Mutating a nanobody against an ABM domain protein

The target was an ABM domain-containing protein from Pseudomonadota, possibly one domain of a longer chain. Its binding site combined a helical surface with a proline-containing loop and the strand that follows it.

Target sequence: MFLLLAELNAAPSATREVENILKGLVEVARSESGNLAYAVHRQQESATAFVLYELYRDRAACNEHLASTPVQQALKRFEHLLAAPPRIVFCDTVAAAGVG

Starting nanobody (VHH) sequence: QVQLVESGGGLVQAGDSLRLACAASGIYFKWYSMGWFRQAPGKEREYIARISYNGRSTYYADSVKGRYTISRDNAKNTAYLQMNSLKPEDTANYYCAAIFGTTESDDEDNYAYWGQGTQVTVSS

Structure prediction before any mutation:
């Protein structure tokens, strides 16, 4: 499996809008056969920070998601809503429980 | 559809200069760091240069440092590789690649999108 782990930091006035965009991306992921999990979290210690946990069958499935129109549109909107570009870590799964 | 298209390759003589361009479409270019790789016949692909999404950070492999300069024009969705003082050892297919955001990587497996390559041949 292939993990995309992302950290997004909204501008102070944009937190609600960023959250709404991310909720929309969760719905997009529900229709993607290559997505195994998609979770959006708020960091406990930051009012403006989100953590995304996105698990895919493989790297190709992750790249397909990233190239999709909804994601590219979200990235365009994020230019004016985030304090910095998303921080992303890509990982190969070594072992897992509770996922397929 | 994401596309990266390299151009500017060709046949040149040792000591010449050449400028490669990488035109991107289908991505929001401003959020992508750009890398250049090369592959000589019978050799592994070599990571040679990277420029951060905002152009403020660059990296060069020791084999090209001081001779090559990477740059980008976000208004044109294009990255560039200026290659000076070319040597026969620089003969290779040159590939551009894109990686999302602030991710810094020398690992080709982390780059999501790749061009088809442009050939550079340096004769003695």
């Amino acid at each position: 499996m292939f993990l995309l782990l992302a950290e997004l930091n909204a501008a102070p006035s944009a937190t609600r809008e960023v959250e709404n965009i991310l909720k929309g991306l969760v719905e997009v992921a529900r229709s993607e056969s290559g997505n195994l999990a998609y979770a959006v979290h708020r960091q406990q210690e930051s009012a403006t920070a989100f953590v995304l946990y996105e698990l895919y069958r493989d790297r190709a499935a992750c790249n397909e998601h990233l190239a999709s129109t909804p994601v590219q549109q979200a990235l365009k909107r994020f230019e004016h809503l985030l304090a910095a570009p998303p921080r992303i870590v890509f990982c190969d799964t070594v072992a897992a429980a509770g996922v397929g | 559809q994401v596309q990266l298209v390299e151009s500017g390759g060709g046949l040149v003589q040792a000591g010449d200069s050449l400028r490669l361009a990488c035109a991107a479409s289908g991505i929001y270019f401003k959020w992508y760091s750009m890398g250049w790789f090369r592959q000589a016949p019978g050799k592994e692909r070599e990571y040679i240069a990277r420029i951060s999404y905002n152009g403020r950070s660059t990296y060069y492999a020791d084999s090209v440092k001081g001779r090559y300069t990477i740059s980008r024009d976000n208004a044109k969705n294009t990255a560039y590789l200026q290659m000076n003082s070319l040597k026969p050892e620089d003969t290779a297919n040159y590939y551009c690649a894109a990686i999302f955001g602030t991710t810094e990587s020398d690992d080709e497996d982390n780059y999501a999108y790749w061009g088809q390559g442009t050939q550079v041949t340096v004769s003695s």

Residues are numbered sequentially along each chain, not by an antibody scheme. Initially, the binder's CDR1 set Y28, K30 and W31 against the target helix around L75 and E79. Y53 of CDR2 rested on target loop residue P85, while CDR3 reached target I88 on the strand and R59 on the helical surface. All structures and outcomes here were computed, and none was confirmed by experiment. Each variant was built from, and compared with, the best design so far, called the parent sequence.

1. T103V, in CDR3, ranked better and became the parent sequence. Threonine had hydrogen-bonded to the backbone of target I88, whereas valine packed against I88 and F90. The neighbouring binder residue T102 also gained a hydrogen bond to the target's P86 backbone and contacts with P86 and R87. In this setting, nonpolar packing and a closer fit along the strand may have outweighed the lost bond.

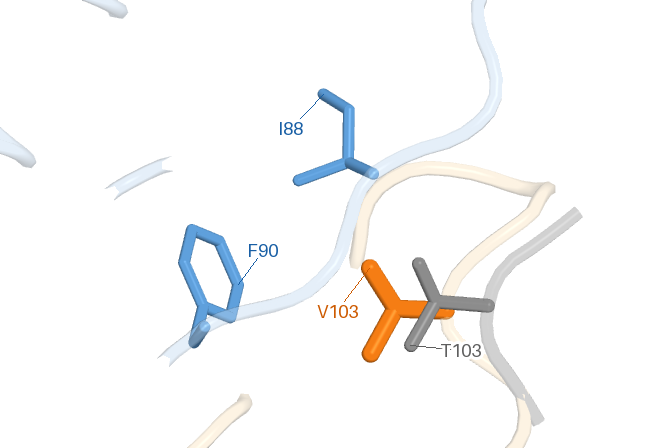
T103V beside target I88 and F90, with the old side chain gray, the new one orange and target residues blue. Here and below, any dashes link polar atoms that lie close in one sampled model; the text goes by what most predictions agree on, which may be fewer bonds.

2. Y28K/T102E was expected to enhance affinity and was carried forward. In CDR1, tyrosine had lain across target L75, K76 and E79; in a shifted pose, lysine concentrated on E79, hydrogen-bonding to its backbone. In CDR3, E102 paired backbone to backbone with target P86 and I88. Binder Y32 gained a hydrogen bond to E79, while binder K30 lost its salt bridge there. Neither mutation could be credited separately.

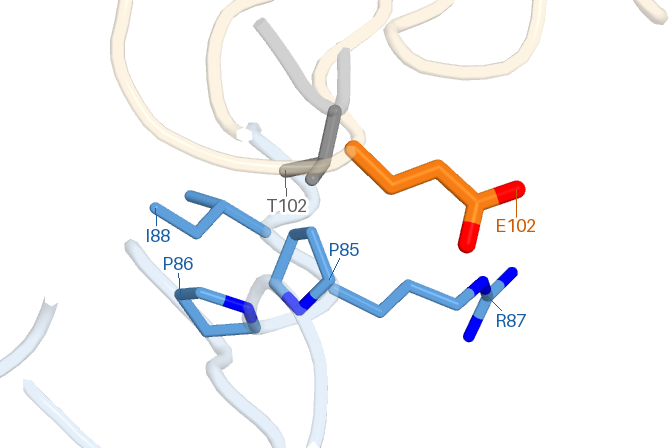
T102E with target P85, P86, R87 and I88.

3. With E102Y/A112N/Y113W, all in CDR3, the modelled interface deteriorated. Y102 kept the backbone pairing with target P86 and I88, N112 only grazed target L75, and W113 packed against target Q72. Binder D107 and N110, however, lost their hydrogen bonds to target N63, which may have cost more than the new packing returned. The parent sequence was retained.

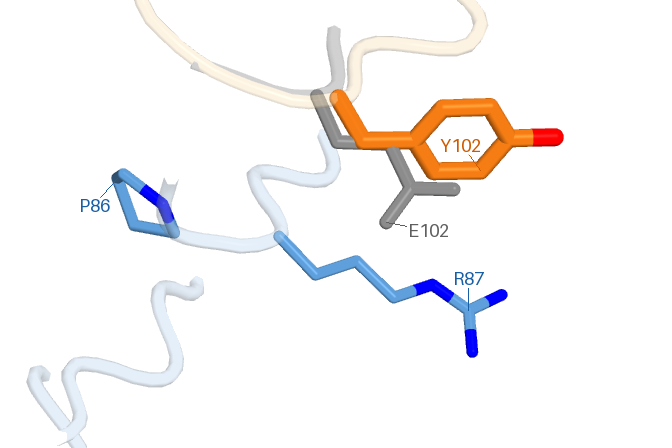
E102Y with target P86 and R87.

4. F100P was expected to give a much weaker binder and was discarded. This CDR3 phenylalanine had spanned the target's helix and loop, touching L75, F78, E79 and P86. Proline made only slight contact with L75 and I88. Removing a large hydrophobic side chain with nothing to replace it probably explained the loss.

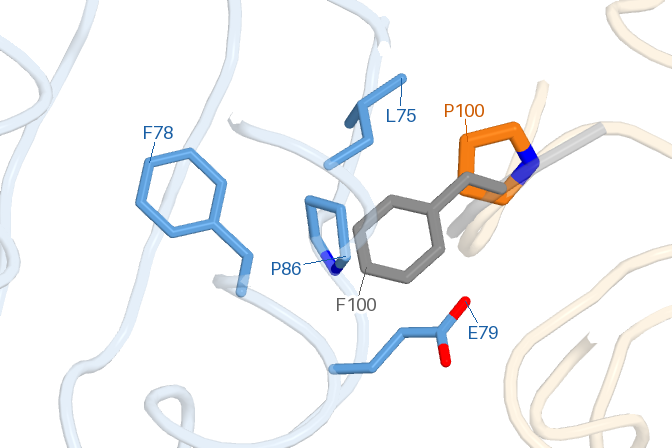
F100P with target L75, F78, E79 and P86.

5. F100P/G101F/D109F was more likely to bind, by the model, and all three mutations were kept. P100 again made little contact, but where glycine had only skimmed the target loop, F101 now packed against P86, I88 and F90. F109 lay against target N63, as aspartate had. Since F100P alone had been harmful, the other mutations evidently compensated, plausibly by placing an aromatic ring on the hydrophobic strand residues, although their shares were not separated.

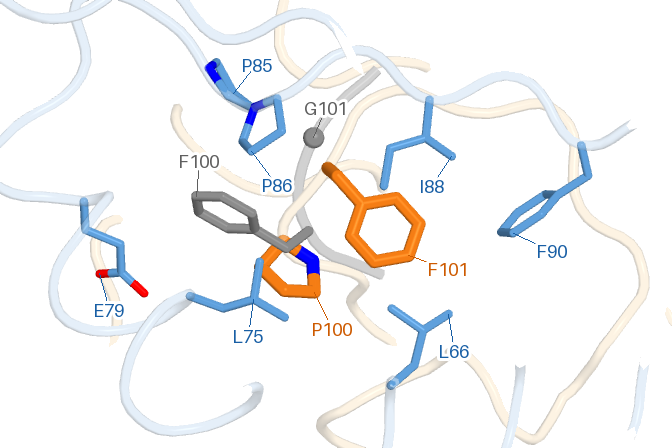
F100P and G101F with target L66, L75, E79, P85, P86, I88 and F90.

6. K28T/V103T ranked far worse than the parent sequence. T28 touched target E79 but lacked lysine's hydrogen bond to its backbone, and T103 traded packing on target F90 for a bond to the I88 backbone. The pose moved, separating binder Y32 from E79 and binder W31 from target A83. Disruption of CDR1 was a plausible cause, though this pair could not establish it.

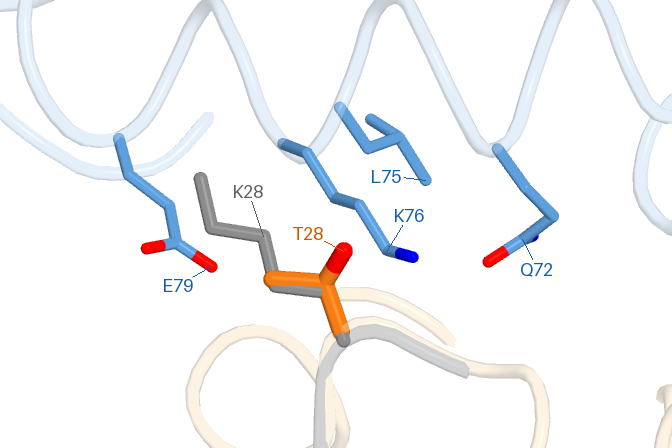
K28T with target Q72, L75, K76 and E79, the old binder superimposed on the new pose.

7. W31Y/F101G was expected to reduce affinity sharply and was dropped. In CDR1, tryptophan had covered target F78, E79 and the loop from L82 to P85; the smaller tyrosine reached only E79 and P85. Glycine at 101 gave up the packing on target P86, I88 and F90. Two hydrophobic contacts shrank together, and either or both may have been responsible.

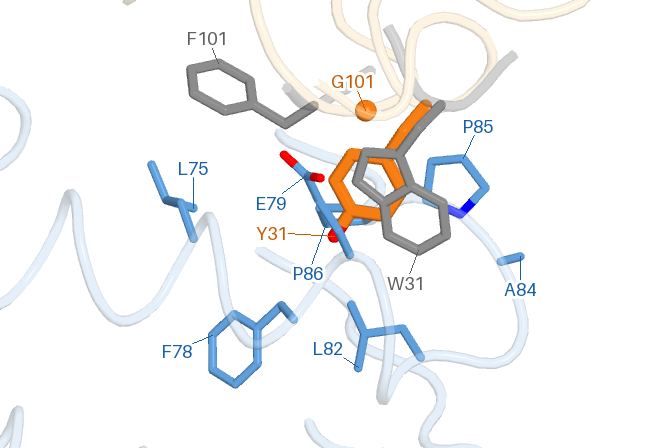
W31Y and F101G with target L75, F78, E79, L82, A84, P85 and P86.

8. K28T alone left the nanobody much less likely to bind, by the model. Lysine had hydrogen-bonded to the backbone of target E79, perhaps beyond the reach of a short threonine. The variant could not be placed reliably on the target, so its contacts were unknown. It did show that K28T could do severe harm without V103T, and K28 stayed.

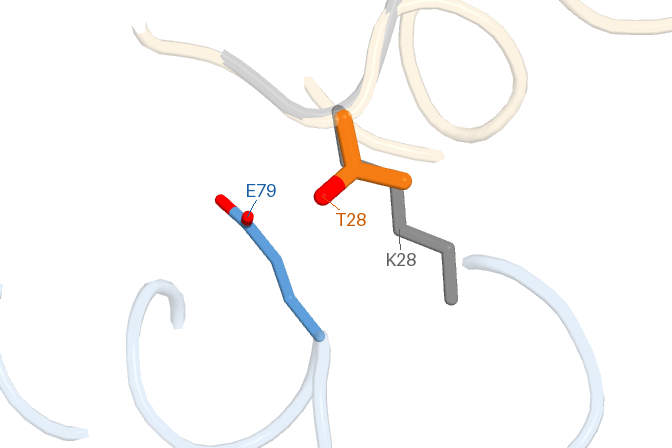
K28T with target E79, the variant superimposed on the parent's pose.

9. The modelled interface deteriorated greatly with K28Y/V103T/F109D, which restored three starting residues. The pose shifted, and Y28 recovered its contacts with target Q72, L75, K76 and E79, but binder W31 lost target F78, L82 and A83. T103 had no stable contact, and D109 only brushed target R59. The original residues apparently suited the remodelled binder poorly as a set, and the parent sequence stood.

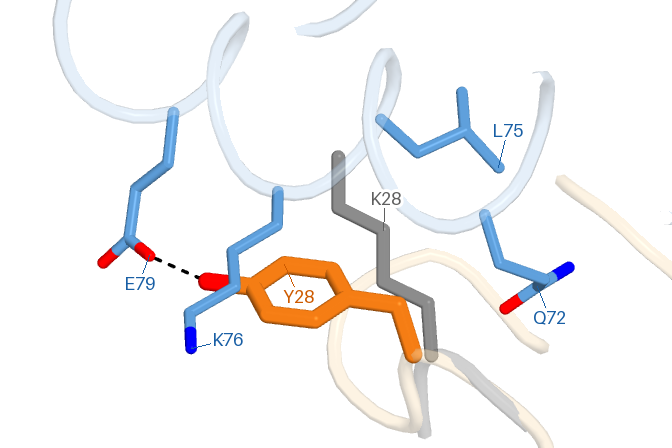
K28Y with target Q72, L75, K76 and E79, the old binder superimposed on the new pose.

10. E102Q/D107Q, which neutralised two CDR3 acids, ranked far worse and was rejected. Q102 preserved the backbone pairing with target P86 and I88 and added a bond to the P85 backbone. Q107 lost aspartate's salt bridge to target R59 and found no steady partner. In the altered pose, binder K28 lost its bond to the E79 backbone and W31 left target A83 and A84. The charge pair may have helped to orient the nanobody.

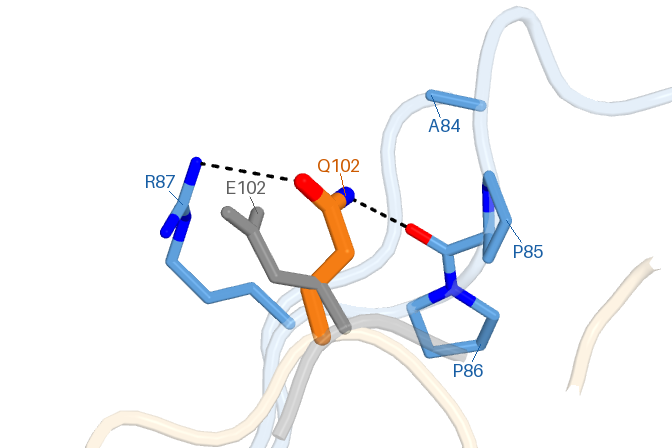
E102Q with target A84, P85, P86 and R87.

11. N110L, in CDR3, was expected to be a far weaker binder, so the parent sequence was unchanged. Asparagine had hydrogen-bonded to target N63, which a leucine side chain cannot do. No dependable pose emerged to show whether that loss was the cause.

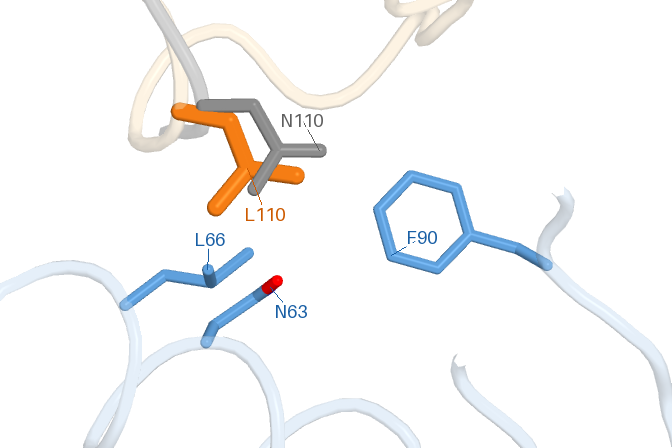
N110L with target N63, L66 and F90, the variant superimposed on the parent's pose.

12. With S33A/N110L the modelled interface improved, giving a new parent sequence. L110 exchanged the hydrogen bond to target N63 for hydrophobic packing on F90. Position 33, in CDR1, made no lasting target contact as either serine or alanine, yet S33A was the only difference from variant 11. The contacts did not explain this rescue; an effect on how the binder's own loops settled was one possibility.

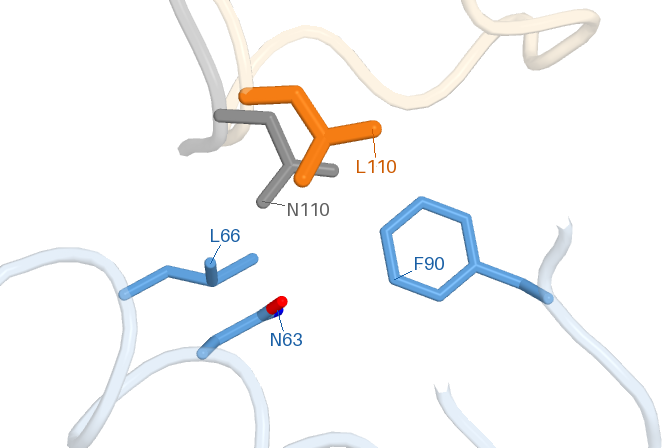
N110L with target N63, L66 and F90.

13. K28T, applied to the new parent sequence, again ranked far worse and was not kept. Threonine packed against target E79 without the bond to its backbone, and binder W31 lost target A83 while gaining P86. The same movement had appeared in variant 6, suggesting that lysine helped to position W31 on the target loop.

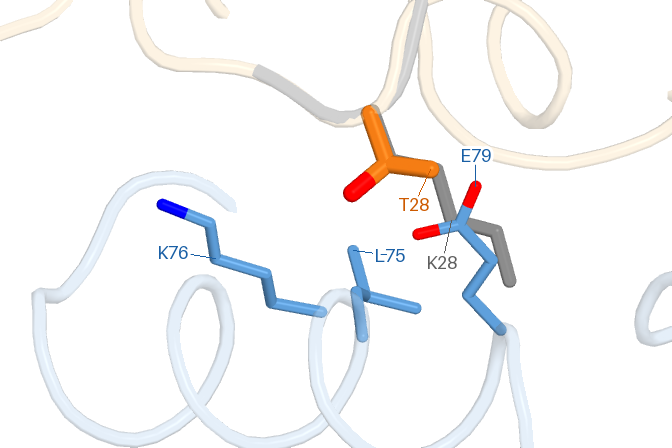
K28T with target L75, K76 and E79, the old binder superimposed on the new pose.

14. By the model, F101R/Y113A was much less likely to bind, and it was set aside. F101 had packed against target P86 and I88, whereas Y113 had scarcely reached target K76. The variant's placement was too uncertain to interpret. Putting charged arginine on a nonpolar patch seemed the likelier problem, but a structural role for Y113 could not be excluded.

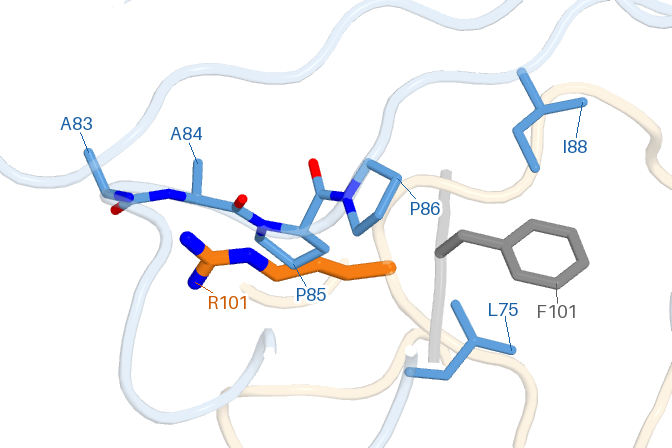
F101R with target L75, A83, A84, P85, P86 and I88, the variant superimposed on the parent's pose.

15. Y53W/F109S was expected to reduce affinity, and neither mutation was retained. In CDR2, tryptophan kept tyrosine's contact with target P85 and added A84. In CDR3, serine only grazed target N63, where phenylalanine had covered N63 and A67. The lost helix packing may have outweighed any gain on the loop.

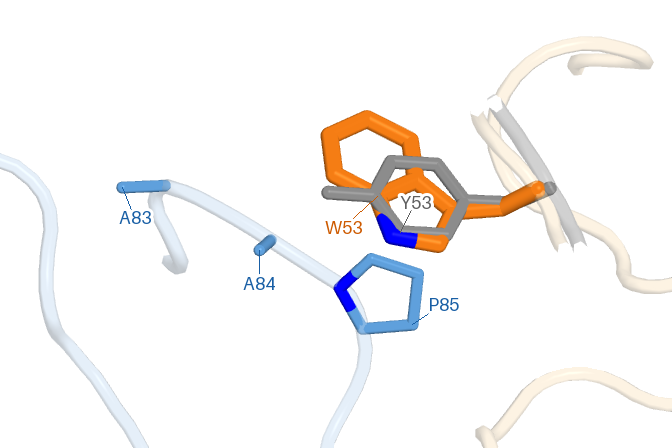
Y53W with target A83, A84 and P85.

16. K28T/Y32F/D107E ranked far worse and was discarded. T28 lost the bond to the backbone of target E79, and F32, lacking a hydroxyl, kept its packing but lost its own hydrogen bond to E79. E107 did not maintain the salt bridge with target R59 despite carrying the same charge, hinting that length mattered. K28T had been very damaging alone, so the cost of the other two remained unknown.

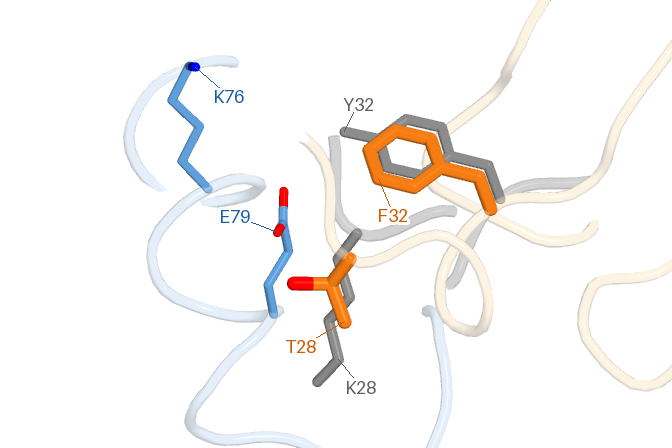
Y32F and K28T with target K76 and E79.

17. F109W made the modelled interface deteriorate markedly, and F109 stayed. Phenylalanine had rested on the target's helical residues N63 and A67, whereas tryptophan contacted only N63. The bulkier ring may have fitted this surface poorly, although the modest change in contacts did not fully explain so large an effect.

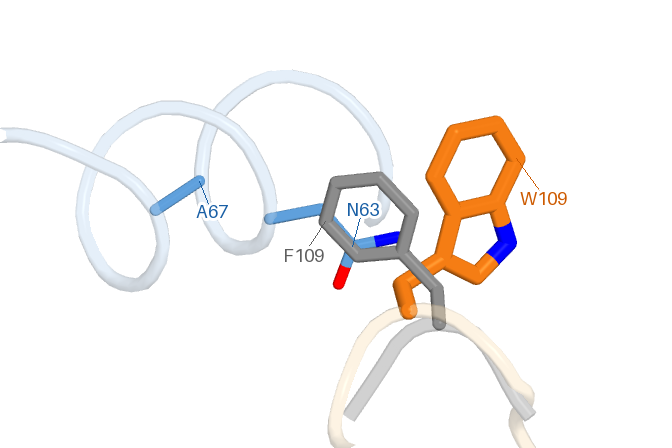
F109W with target N63 and A67.

18. V103T was expected to give a stronger binder and was adopted. Threonine gave up valine's packing on target I88 and F90 and restored the hydrogen bond to the I88 backbone, while binder F101 and S105 gained contact with F90. This reversed variant 1. With F101 and L110 now available to cover the hydrophobic strand residues, position 103 may have been more useful as a hydrogen-bonding partner.

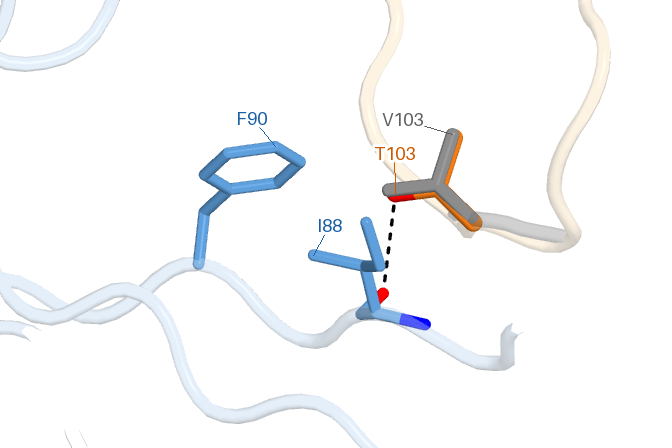
V103T with target I88 and F90.

Variant 18 was the best design overall. It carried Y28K/S33A/F100P/G101F/T102E/D109F/N110L, ranked far better than the starting nanobody, and had a confidently predicted interface.

Final sequence: QVQLVESGGGLVQAGDSLRLACAASGIKFKWYAMGWFRQAPGKEREYIARISYNGRSTYYADSVKGRYTISRDNAKNTAYLQMNSLKPEDTANYYCAAIPFETESDDEFLYAYWGQGTQVTVSS

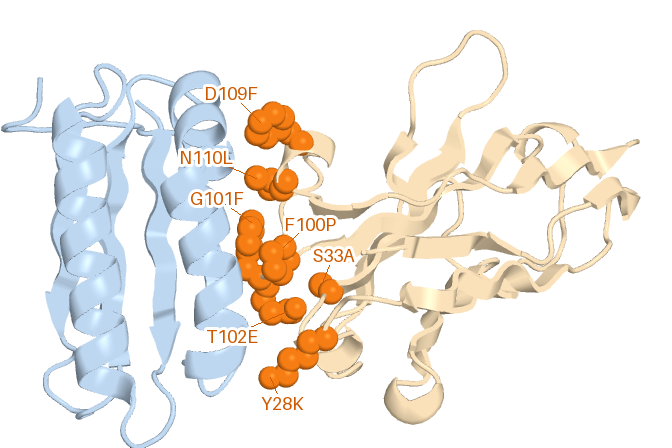
The whole final complex, with the target pale blue, the binder pale orange and side chains that differ from the start shown as orange spheres.

Against this target, the predictions favored aromatic packing held in register by specific polar contacts. In CDR1, that meant a broad tryptophan at 31 over target F78, E79 and the L82 to P85 loop, with lysine at 28 and tyrosine at 32 hydrogen-bonding to E79. Binder Y53 added a ring against P85. In CDR3, they favored phenylalanine at 101 on target P86, I88 and F90, aspartate at 107 opposite R59, and phenylalanine at 109 on N63 and A67. Binder position 102 paired with the target through its backbone, a contact that glutamate, glutamine and tyrosine all made, although only glutamate was carried forward.

Other preferences depended on context. Leucine at 110 was favored only alongside alanine at 33, proline at 100 only alongside F101 and F109, and position 103 favored valine in the starting loop but threonine in the final one. The predictions argued most directly against threonine at 28 and tryptophan at 109. From combined mutations, and so less certainly, they also argued against shrinking the rings at 31, 101 or 109, placing arginine at 101, or replacing the aspartate at 107.